The target is N-acetyltransferase domain-containing protein, a bacterial protein.

Target sequence: MKSSKLKSLSRISTRSVYSGVAEVSIYIKQTERNKGIGKLLMSELIDLSEKNGFWTLQAGIFPENISSLKLHIKFGFREVGRREKLGKMNDQWRDDLLLERRSKLFN

Starting nanobody, numbered sequentially from its first residue, like the target: QVQLVESGGGLVQPGGRLRLSCAASGFTSDILLMQWYRQSPGTERELVAAILIRRGVTDYGDSVKGRFTISRDNAKTTVYLEMNSLKPEDTATYYCSALDIFRLYWGRGTQVTVSS

Predicted complex (target, then binder):
């Protein structure tokens, strides 16, 4: 079952060259009724990610999840690519949109 | 060691009130969000209330809106749940959770029983 449970950042690699790169996962309990708190949570997560030295955030989103896609784009994520049948859910293959946000605070 | 310790649960009559507390300790990263969940036997955990710790913005489950209030102390290490106009359907184990930048943590829970 798809969970509305909240997650934050997961490092993508233990290699030091990628130490500032993390994947973002954010779920809002009770579907999309509380989209306002989701925006504020994303804003806080980005701010704290930069405070903690993360120069790049990545997200993998199902193309069908329009609300999540719009939220990430609103906060400066760009679509990097579409990964064919990366996931499998309920015996159905699912494409994954890879999104990425490069912080402008790290040069 | 990260810990979330709930307290304040108990037995109360319908129409009564209780105040739950959740004390957070051992966090090395900033806490983004603290929440109260509840669970009755045979059901999935249900979100009761949430607070964005730094900004103080709150949200509530539909079944408790207008009756429950989440708040935080000045040090932002303890959150409270004020529960008013309690009903038998509010009977559950209440769990505190905290989301820091990396992980979601859970407390052990405190029992609330609303019965005559």
């Amino acid at each position: 079952m798809k969970s509305s449970k909240l997650k934050s950042l997961s490092r993508i690699s233990t290699r030091s060259v990628y130490s500032g790169v993390a994947e973002v996962s954010i779920y809002i309990k009770q579907t999309e009724r509380n989209k306002g708190i989701g925006k504020l949570l994303m804003s806080e997560l980005i701010d704290l990610s930069e405070k903690n030295g993360f120069w790049t955030l990545q997200a993998g989103i199902f193309p069908e999840n329009i609300s999540s896609l719009k939220l990430h784009i609103k906060f400066g994520f760009r679509e990097v690519g579409r990964r064919e049948k990366l996931g499998k859910m309920n015996d159905q293959w699912r494409d994954d949109l890879l999104l990425e946000r490069r912080s402008k605070l790290f040069n | 060691q990260v810990q979330l310790v709930e307290s304040g649960g108990g037995l109360v009559q319908p129409g009564g009130r209780l105040r739950l507390s959740c004390a957070a300790s051992g966090f090395t990263s900033d806490i983004l969000l603290m929440q109260w969940y509840r669970q009755s036997p045979g059901t999935e955990r249900e979100l009761v209330a949430a607070i964005l710790i730094r900004r103080g913005v709150t949200d509530y489950g539909d079944s408790v809106k207008g009756r429950f209030t989440i708040s935080r102390d000045n040090a932002k290490t303890t959150v409270y749940l004020e529960m008013n106009s309690l009903k038998p359907e509010d009977t559950a184990t209440y769990y505190c959770s905290a989301l820091d930048i990396f992980r979601l943590y859970w407390g052990r829970g405190t029992q609330v029983t609303v019965s005559s």

No binding was measured for anything described here: the structures and the outcomes alike come out of computation.

The substitution L32->Q, in CDR1, leaves the predicted hold of the binder on the target, versus the starting design, about as it was. L32 packs against the target's L41, E44, L45 and L48, a largely greasy patch of helix. Q32 keeps only L48 from that set and adds packing and a hydrogen bond with the target's Y27. The binder also shifts, and R54 loses its salt bridge with the target's E44, while F102 gains a backbone-to-backbone hydrogen bond with S8. Perhaps the new polar contacts offset the lost hydrophobic ones. The starting design stays the best so far.

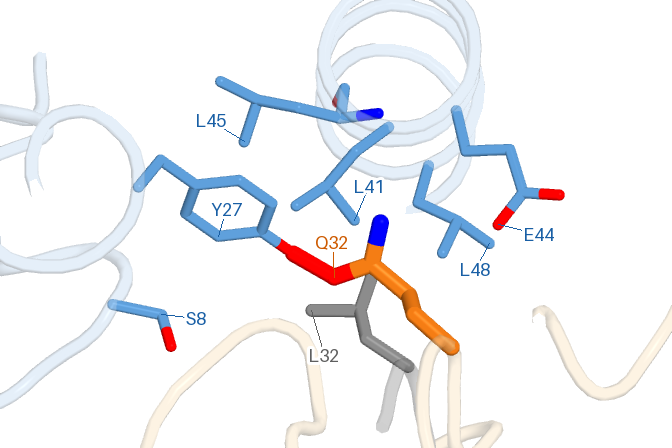
Close-up of L32->Q, with the old side chain in gray, the new one in orange and target residues including Y27, L41, E44 and L48 in blue. The close-ups each come from a single predicted structure, whose polar contacts are dashed; some don't hold up in repeat predictions, and the text doesn't count them.

For the variant with V57->D and D59->N, both in CDR2, binding to the target probably improves. V57 packs on the target's L40, and D57 still does. D59 makes only slight contact with the target's I37, whereas N59 packs on N34 and I37 and hydrogen-bonds to N34. An uncharged amide plausibly suits this polar neighbor, but the two changes arrive together and the binder shifts as well, so neither can claim the credit. Both are carried forward in the new best design.

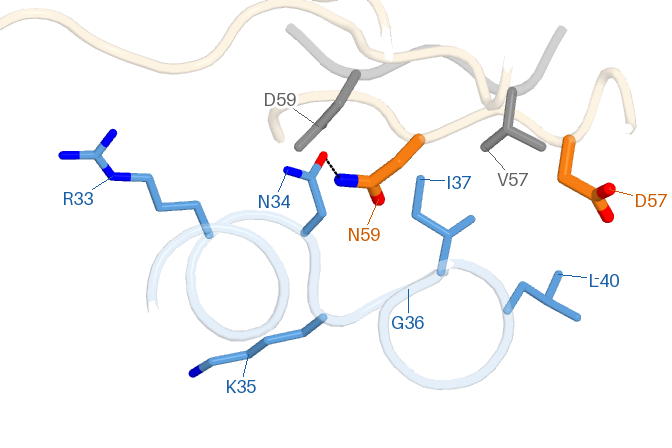
Close-up of V57->D and D59->N, with target residues including N34, I37 and L40.

Consider N59->D in CDR2 together with I101->R in CDR3. Relative to the best design so far, the predicted affinity of this binder for the target is greatly lowered. In that design N59 hydrogen-bonds to the target's N34, and I101 packs on L48 and N52 while its backbone hydrogen-bonds to Y27. The model finds no trustworthy placement for the variant, so there are no new contacts to compare. A likely problem is a bulky positive charge where a greasy side chain had been packed, though the return to D59 may contribute. Neither change is kept.

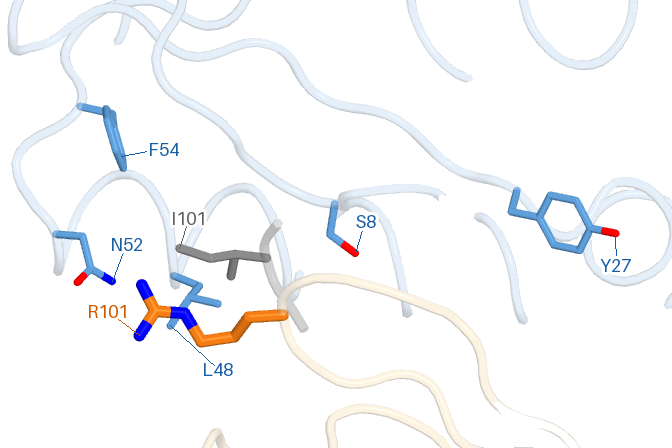
Close-up of I101->R, with target residues including Y27, L48 and N52.

The pair R55->V in CDR2 and Y105->P in CDR3 leaves the binder's expected hold on the target, versus the best design so far, much as it was. R55 packs on the target's L40 and E44; the smaller V55 keeps only a slight touch on E44. Y105 has no steady contact with the target, and P105 comes only marginally near S3. Next to it, W106 gains packing on M1 and S3, which may make up for what is lost at position 55 and for the contact L32 gives up with L41. The best design is unchanged.

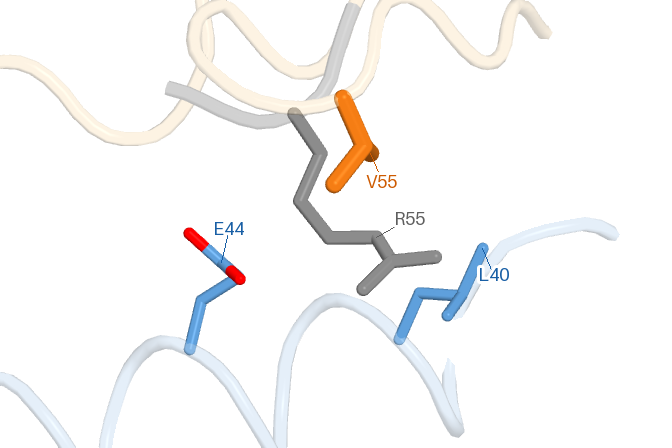
Close-up of R55->V, with the target residues L40 and E44.

For the I101->K and F102->L variant, with both changes in CDR3, binding to the target probably deteriorates. I101 loses its packing on the target's L48 and N52, and K101 finds only weak contact with L6 and S8. F102 packs on F54, an aromatic pairing that L102 does not reproduce; it sits loosely near K5 and L6 instead. The binder moves, and D30 and L32 lose helix contacts too. Swapping an oily side chain for a charged one is a plausible cause, but the pair cannot be separated. Both substitutions are dropped.

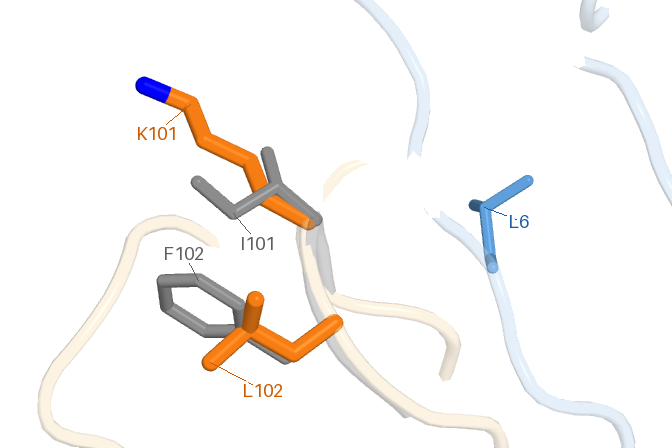
Close-up of I101->K and F102->L, with the old binder laid onto the new pose and the target residue L6.

Consider L99->R, in CDR3. Relative to the best design so far, the predicted affinity of this binder for the target is raised. L99 packs on the target's Y27 and Q30. R99 leaves them, packs on I26, and uses its side chain to hydrogen-bond to S8 and to the backbone of K5 and K7. A long polar side chain can probably satisfy this stretch of exposed backbone in a way leucine cannot. Some contacts are lost elsewhere, including a backbone hydrogen bond from D100 to Y27, yet the balance is favorable, and here a single change accounts for it. R99 is carried forward.

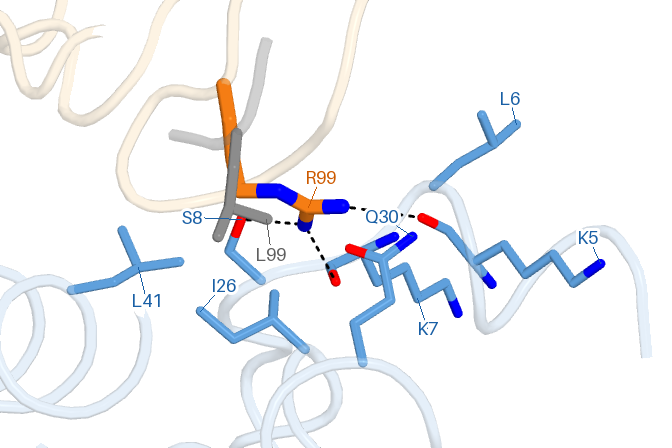
Close-up of L99->R, with target residues including K5, K7, S8 and I26.

L52->I, in CDR2, leaves the modelled hold of the binder on the target, versus the best design so far, essentially as it was. L52 packs on the target's I37, L40 and L41. I52 stays on L40, gives up the other two and picks up E44. The two side chains are equally greasy and nearly the same size, which probably explains why the rearrangement matters so little. L52 remains in the best design.

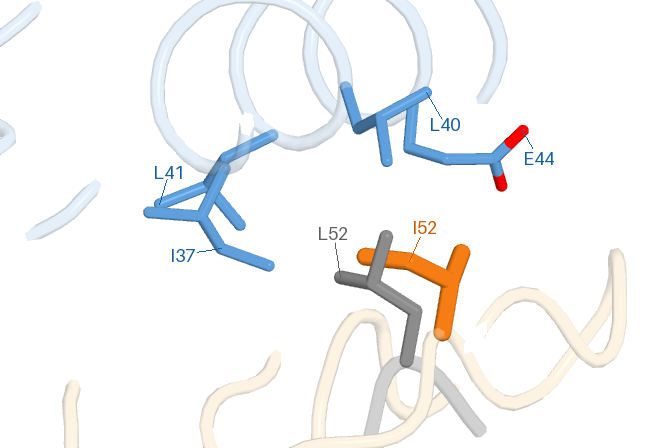
Close-up of L52->I, with the target residues I37, L40, L41 and E44.

For the variant carrying D30->N in CDR1 and L104->F in CDR3, binding to the target probably deteriorates severely. D30 forms a salt bridge with the target's K51 and packs on L48, and asparagine has no charge with which to keep that bridge. L104 packs on L6 and joins it through a backbone-to-backbone hydrogen bond; phenylalanine is bulkier and may not fit there. The variant has no reliable modelled position, so these remain guesses about two changes made at once. Neither is adopted.

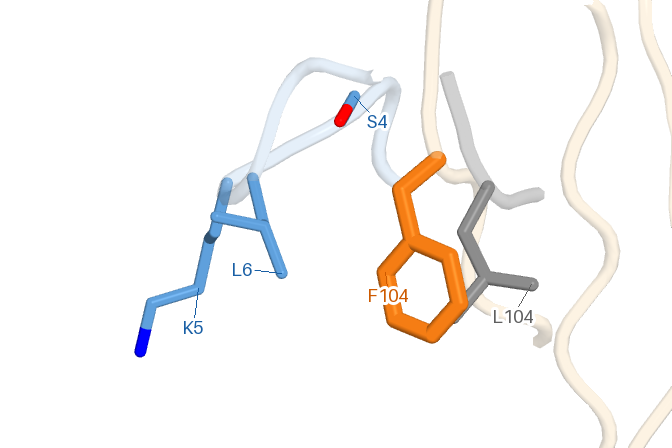
Close-up of L104->F, with the target residues S4, K5 and L6.

Consider L33->F in CDR1 with R103->Y in CDR3. Relative to the best design so far, the predicted affinity of this binder for the target is lowered. F33 packs on the target's L41 just as L33 does. R103 has only passing contact with L6, K7 and S8, while Y103 packs on K2 and K7. On local contacts this looks like a gain, but R99 loses its hydrogen bond to the backbone of K5, which may be part of the cost. The contacts do not fully explain the result, and the best design stands.

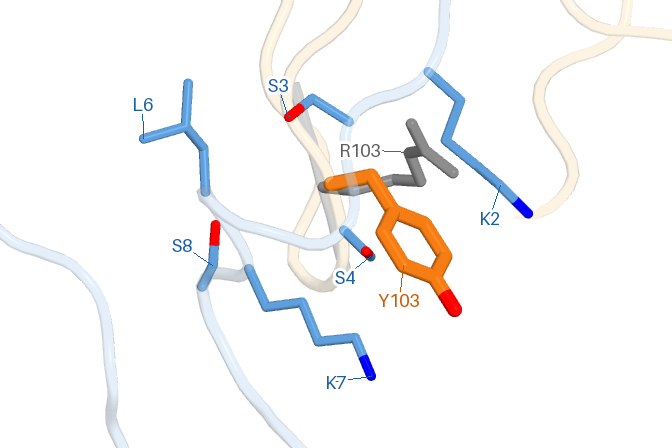
Close-up of R103->Y, with target residues including K2, L6, K7 and S8.

The CDR3 pair R99->G and L104->V leaves the binder's predicted hold on the target, versus the best design so far, looser. Glycine has no side chain to replace R99's hydrogen bonds to S8 and to the backbone of K5 and K7. V104 loses both the packing on L6 and the backbone pairing with it. Neighboring D100, I101 and F102 also lose backbone hydrogen bonds to the target's S8 and L9. Removing so much side chain likely lets this loop drift from the strand, though the two changes cannot be told apart. Both are discarded.

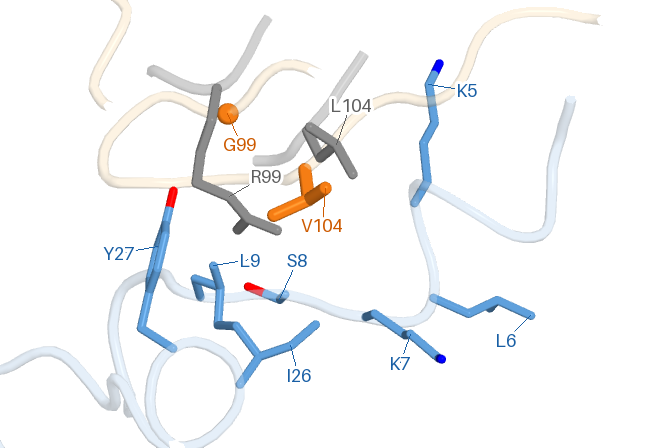
Close-up of R99->G and L104->V, with target residues including K5, L6, S8 and Y27.

For the N59->D and R99->I variant, in CDR2 and CDR3, binding to the target probably deteriorates. D59 packs on the target's N34 and I37, slightly more than N59, which by now touches only I37. The clearer loss is at position 99, where I99 makes just slight contact with S8 and none of arginine's hydrogen bonds. An oily side chain cannot make those bonds, a reasonable explanation, although D30 also loses its salt bridge with K51. N59 and R99 stay.

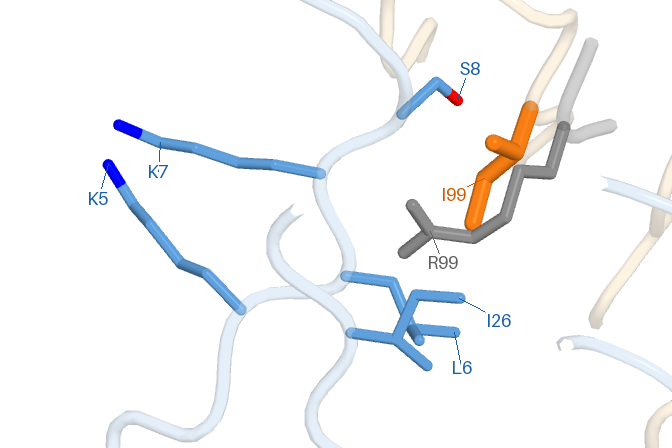
Close-up of R99->I, with target residues including K5, K7, S8 and I26.

Consider R54->K in CDR2 with L104->W in CDR3. Relative to the best design so far, the predicted affinity of this binder for the target is lowered by a wide margin. R54 forms salt bridges with the target's E44 and D47 and packs on L48. L104 packs on L6 and pairs with its backbone. Since lysine keeps the positive charge, the much larger tryptophan is the more obvious suspect, but the modelled placement is too uncertain to show what either one does. The substitutions go no further.

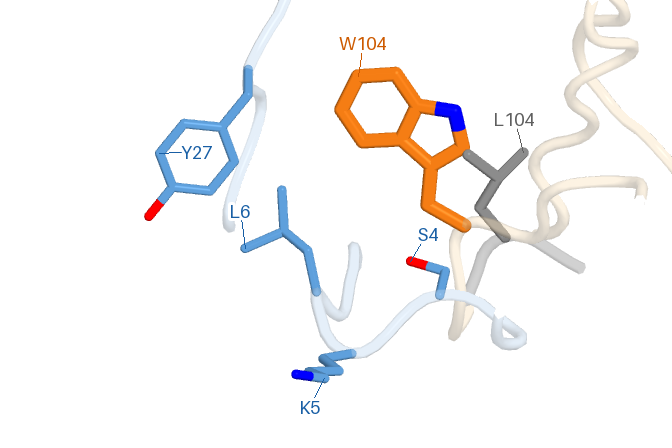
Close-up of L104->W, with the target residues S4, K5, L6 and Y27.

The CDR2 pair R54->W and D57->I leaves the expected hold of the binder on the target, versus the best design so far, far looser. Tryptophan cannot replace the salt bridges that R54 makes with the target's E44 and D47. D57 packs on L40, where isoleucine should at least be compatible in character, so the lost positive charge seems the likelier trouble. That is an inference from the old contacts only, as the model gives no dependable pose for the variant. R54 and D57 are retained.

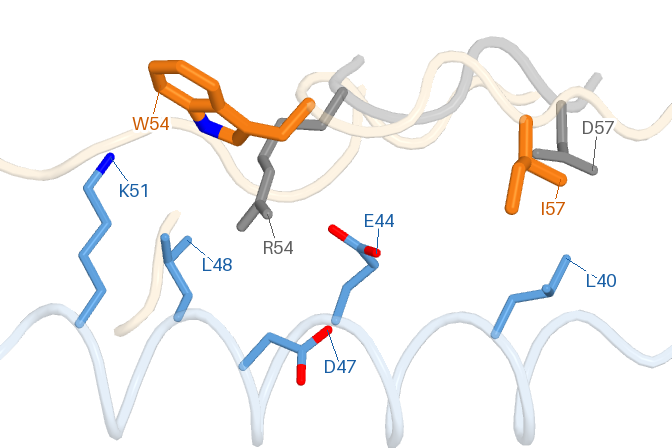
Close-up of R54->W and D57->I, with target residues including L40, E44, D47 and K51.

For the variant with L52->R in CDR2 and L104->R in CDR3, binding to the target probably deteriorates drastically. L52 packs on the target's I37, L40 and L41, and L104 packs on L6 beside their shared backbone hydrogen bond. Both are greasy contacts, and a charged arginine is a poor match for either. With no confident modelled arrangement, the share of each change is unknown. Both leucines stay in the best design.

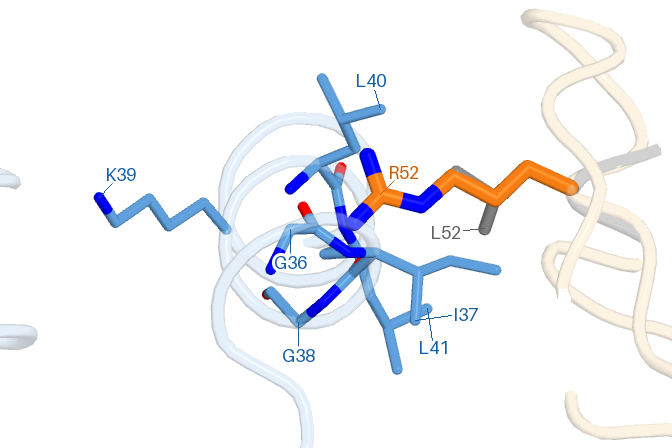
Close-up of L52->R, with the variant laid onto the earlier design's pose and target residues including I37, L40 and L41.

Consider I101->V, in CDR3. Relative to the best design so far, the predicted affinity of this binder for the target is strongly lowered. I101 packs on the target's L45, L48 and N52 and shares a backbone-to-backbone hydrogen bond with L9. V101 loses all that packing, and its backbone pairs with S8 instead. The whole binder shifts, costing D30 its contacts with L48 and K51. Valine is equally oily but one carbon shorter, which suggests that reach matters here, and no second substitution clouds the comparison. I101 remains.

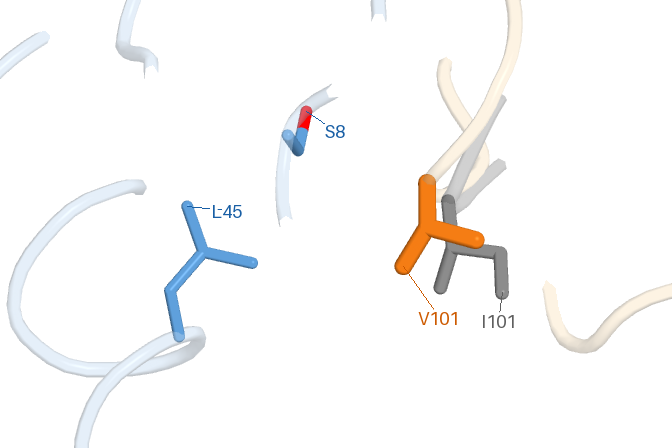
Close-up of I101->V, with the old binder laid onto the new pose and the target residues S8 and L45.

The combination of R54->K in CDR2 and R99->L in CDR3 leaves the modelled hold of the binder on the target, versus the best design so far, looser. K54 has only slight contact with the target's E44, without R54's salt bridges to E44 and D47, so keeping the charge is not enough to keep the contacts. L99 returns to packing on Y27 and Q30 and gives up arginine's hydrogen bonds to S8 and to the backbone of K5 and K7. Either loss could weaken binding, and the pair does not say which dominates. Both arginines are kept.

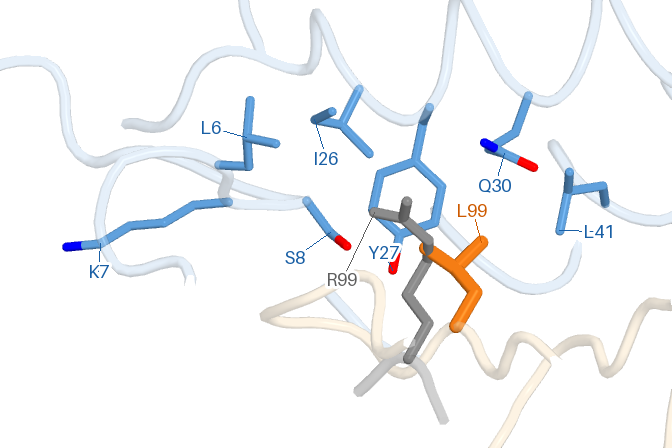
Close-up of R99->L, with target residues including K7, S8, Y27 and Q30.

For the R55->S and T58->I variant, both in CDR2, binding to the target probably deteriorates. R55 packs on the target's L40 and E44, while the short S55 has only a faint contact with E44. T58 lies at the edge, near I37, and I58 has no steady contact at all. R54 also loses its salt bridge with D47. Serine's small size may be to blame, yet V55 lost similar contacts in an earlier pair without a predicted penalty, so the contacts leave this partly unexplained. The best design does not change.

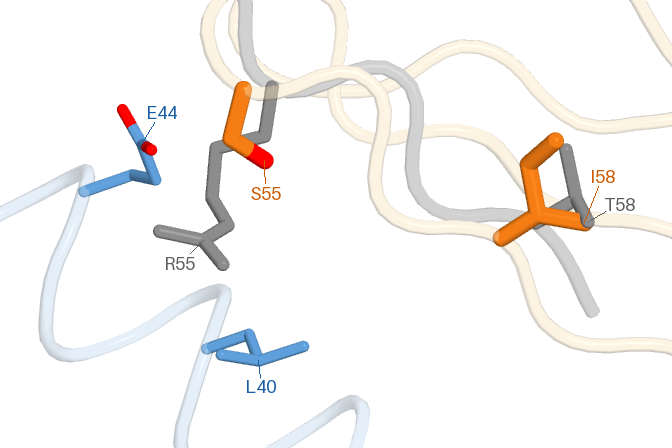
Close-up of R55->S and T58->I, with the target residues L40 and E44.

Consider R99->V with I101->Y, both in CDR3. Relative to the best design so far, the predicted affinity of this binder for the target is very much lowered. V99 packs on the target's Y27 but makes none of R99's hydrogen bonds. Y101 still packs on L48, and now on L9, but loses L45 and N52. The binder shifts and D30 again loses L48 and K51. The larger, partly polar tyrosine may sit poorly in a place that held isoleucine, though the change at 99 could matter as much. Neither is carried forward.

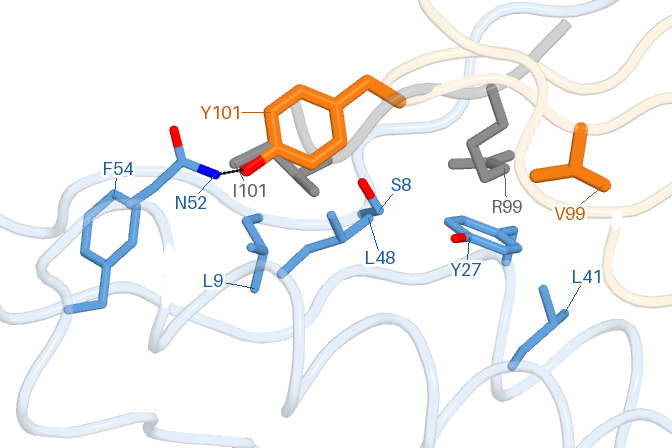
Close-up of R99->V and I101->Y, with target residues including S8, Y27, L48 and N52.

The pair D30->P in CDR1 and I101->L in CDR3 leaves the predicted hold of the binder on the target, versus the best design so far, tighter. P30 gives up the salt bridge with the target's K51 but still packs on L48 and adds N52. L101 keeps the backbone pairing with L9 and packs on L9, L48, S49 and N52, trading away L45. Leucine is as greasy as isoleucine and probably fills this site well. The gain belongs to the pair, since neither change is tested alone. Both are carried forward.

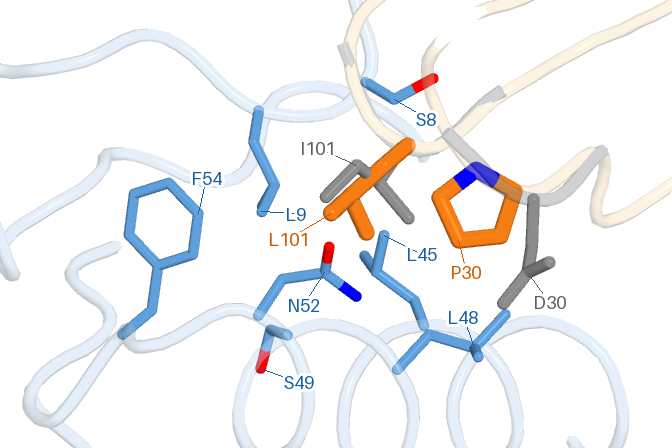
Close-up of D30->P and I101->L, with target residues including L9, L48, S49 and N52.

This last variant is the overall best, predicted to bind far better than the starting design. It differs from it by D30->P, V57->D, D59->N, L99->R and I101->L.

Final sequence: QVQLVESGGGLVQPGGRLRLSCAASGFTSPILLMQWYRQSPGTERELVAAILIRRGDTNYGDSVKGRFTISRDNAKTTVYLEMNSLKPEDTATYYCSARDLFRLYWGRGTQVTVSS

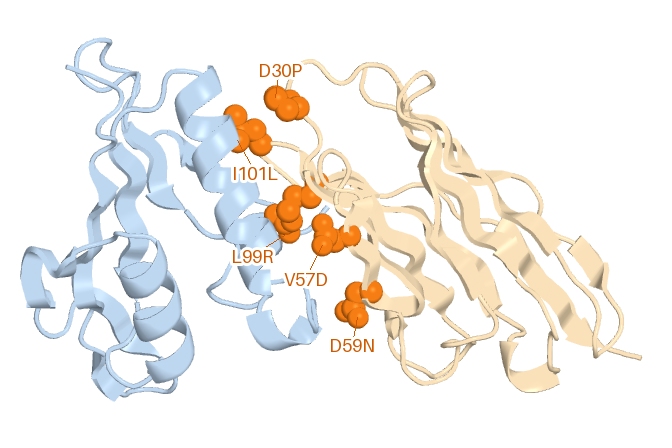
The whole final complex, with the target in pale blue, the binder in pale orange and the side chains that differ from the start as orange spheres.

What the predictions favor on this target is a greasy core with well-placed polar contacts around it. Position 101 carries much of the interface: it wants isoleucine or leucine, long enough to pack on the target's L48 and N52. Valine alone is costly there, and lysine, arginine and tyrosine all appear in weaker pairs. Position 99 wants arginine, whose side chain reaches S8 and nearby backbone; every design that replaces it is predicted to be weaker, though always with a second change. Position 104 looks best left as leucine against L6, since valine, phenylalanine, tryptophan and arginine all occur in losing pairs. In CDR2, position 52 accepts leucine or isoleucine beside L40, while arginine there is doubtful. Position 54 favors arginine facing E44 and D47, with lysine and tryptophan seen only in poorer pairs. Aspartate at 57 and asparagine at 59 are favored together, without proof of what each adds. Some positions are more forgiving: L32 tolerates glutamine, and R55 gives mixed signals. Proline at 30 is acceptable alongside L101, so the salt bridge to K51 does not seem essential. The main things to avoid are charge in the greasy contacts at 101 and probably 52 and 104, and oily or missing side chains at 99.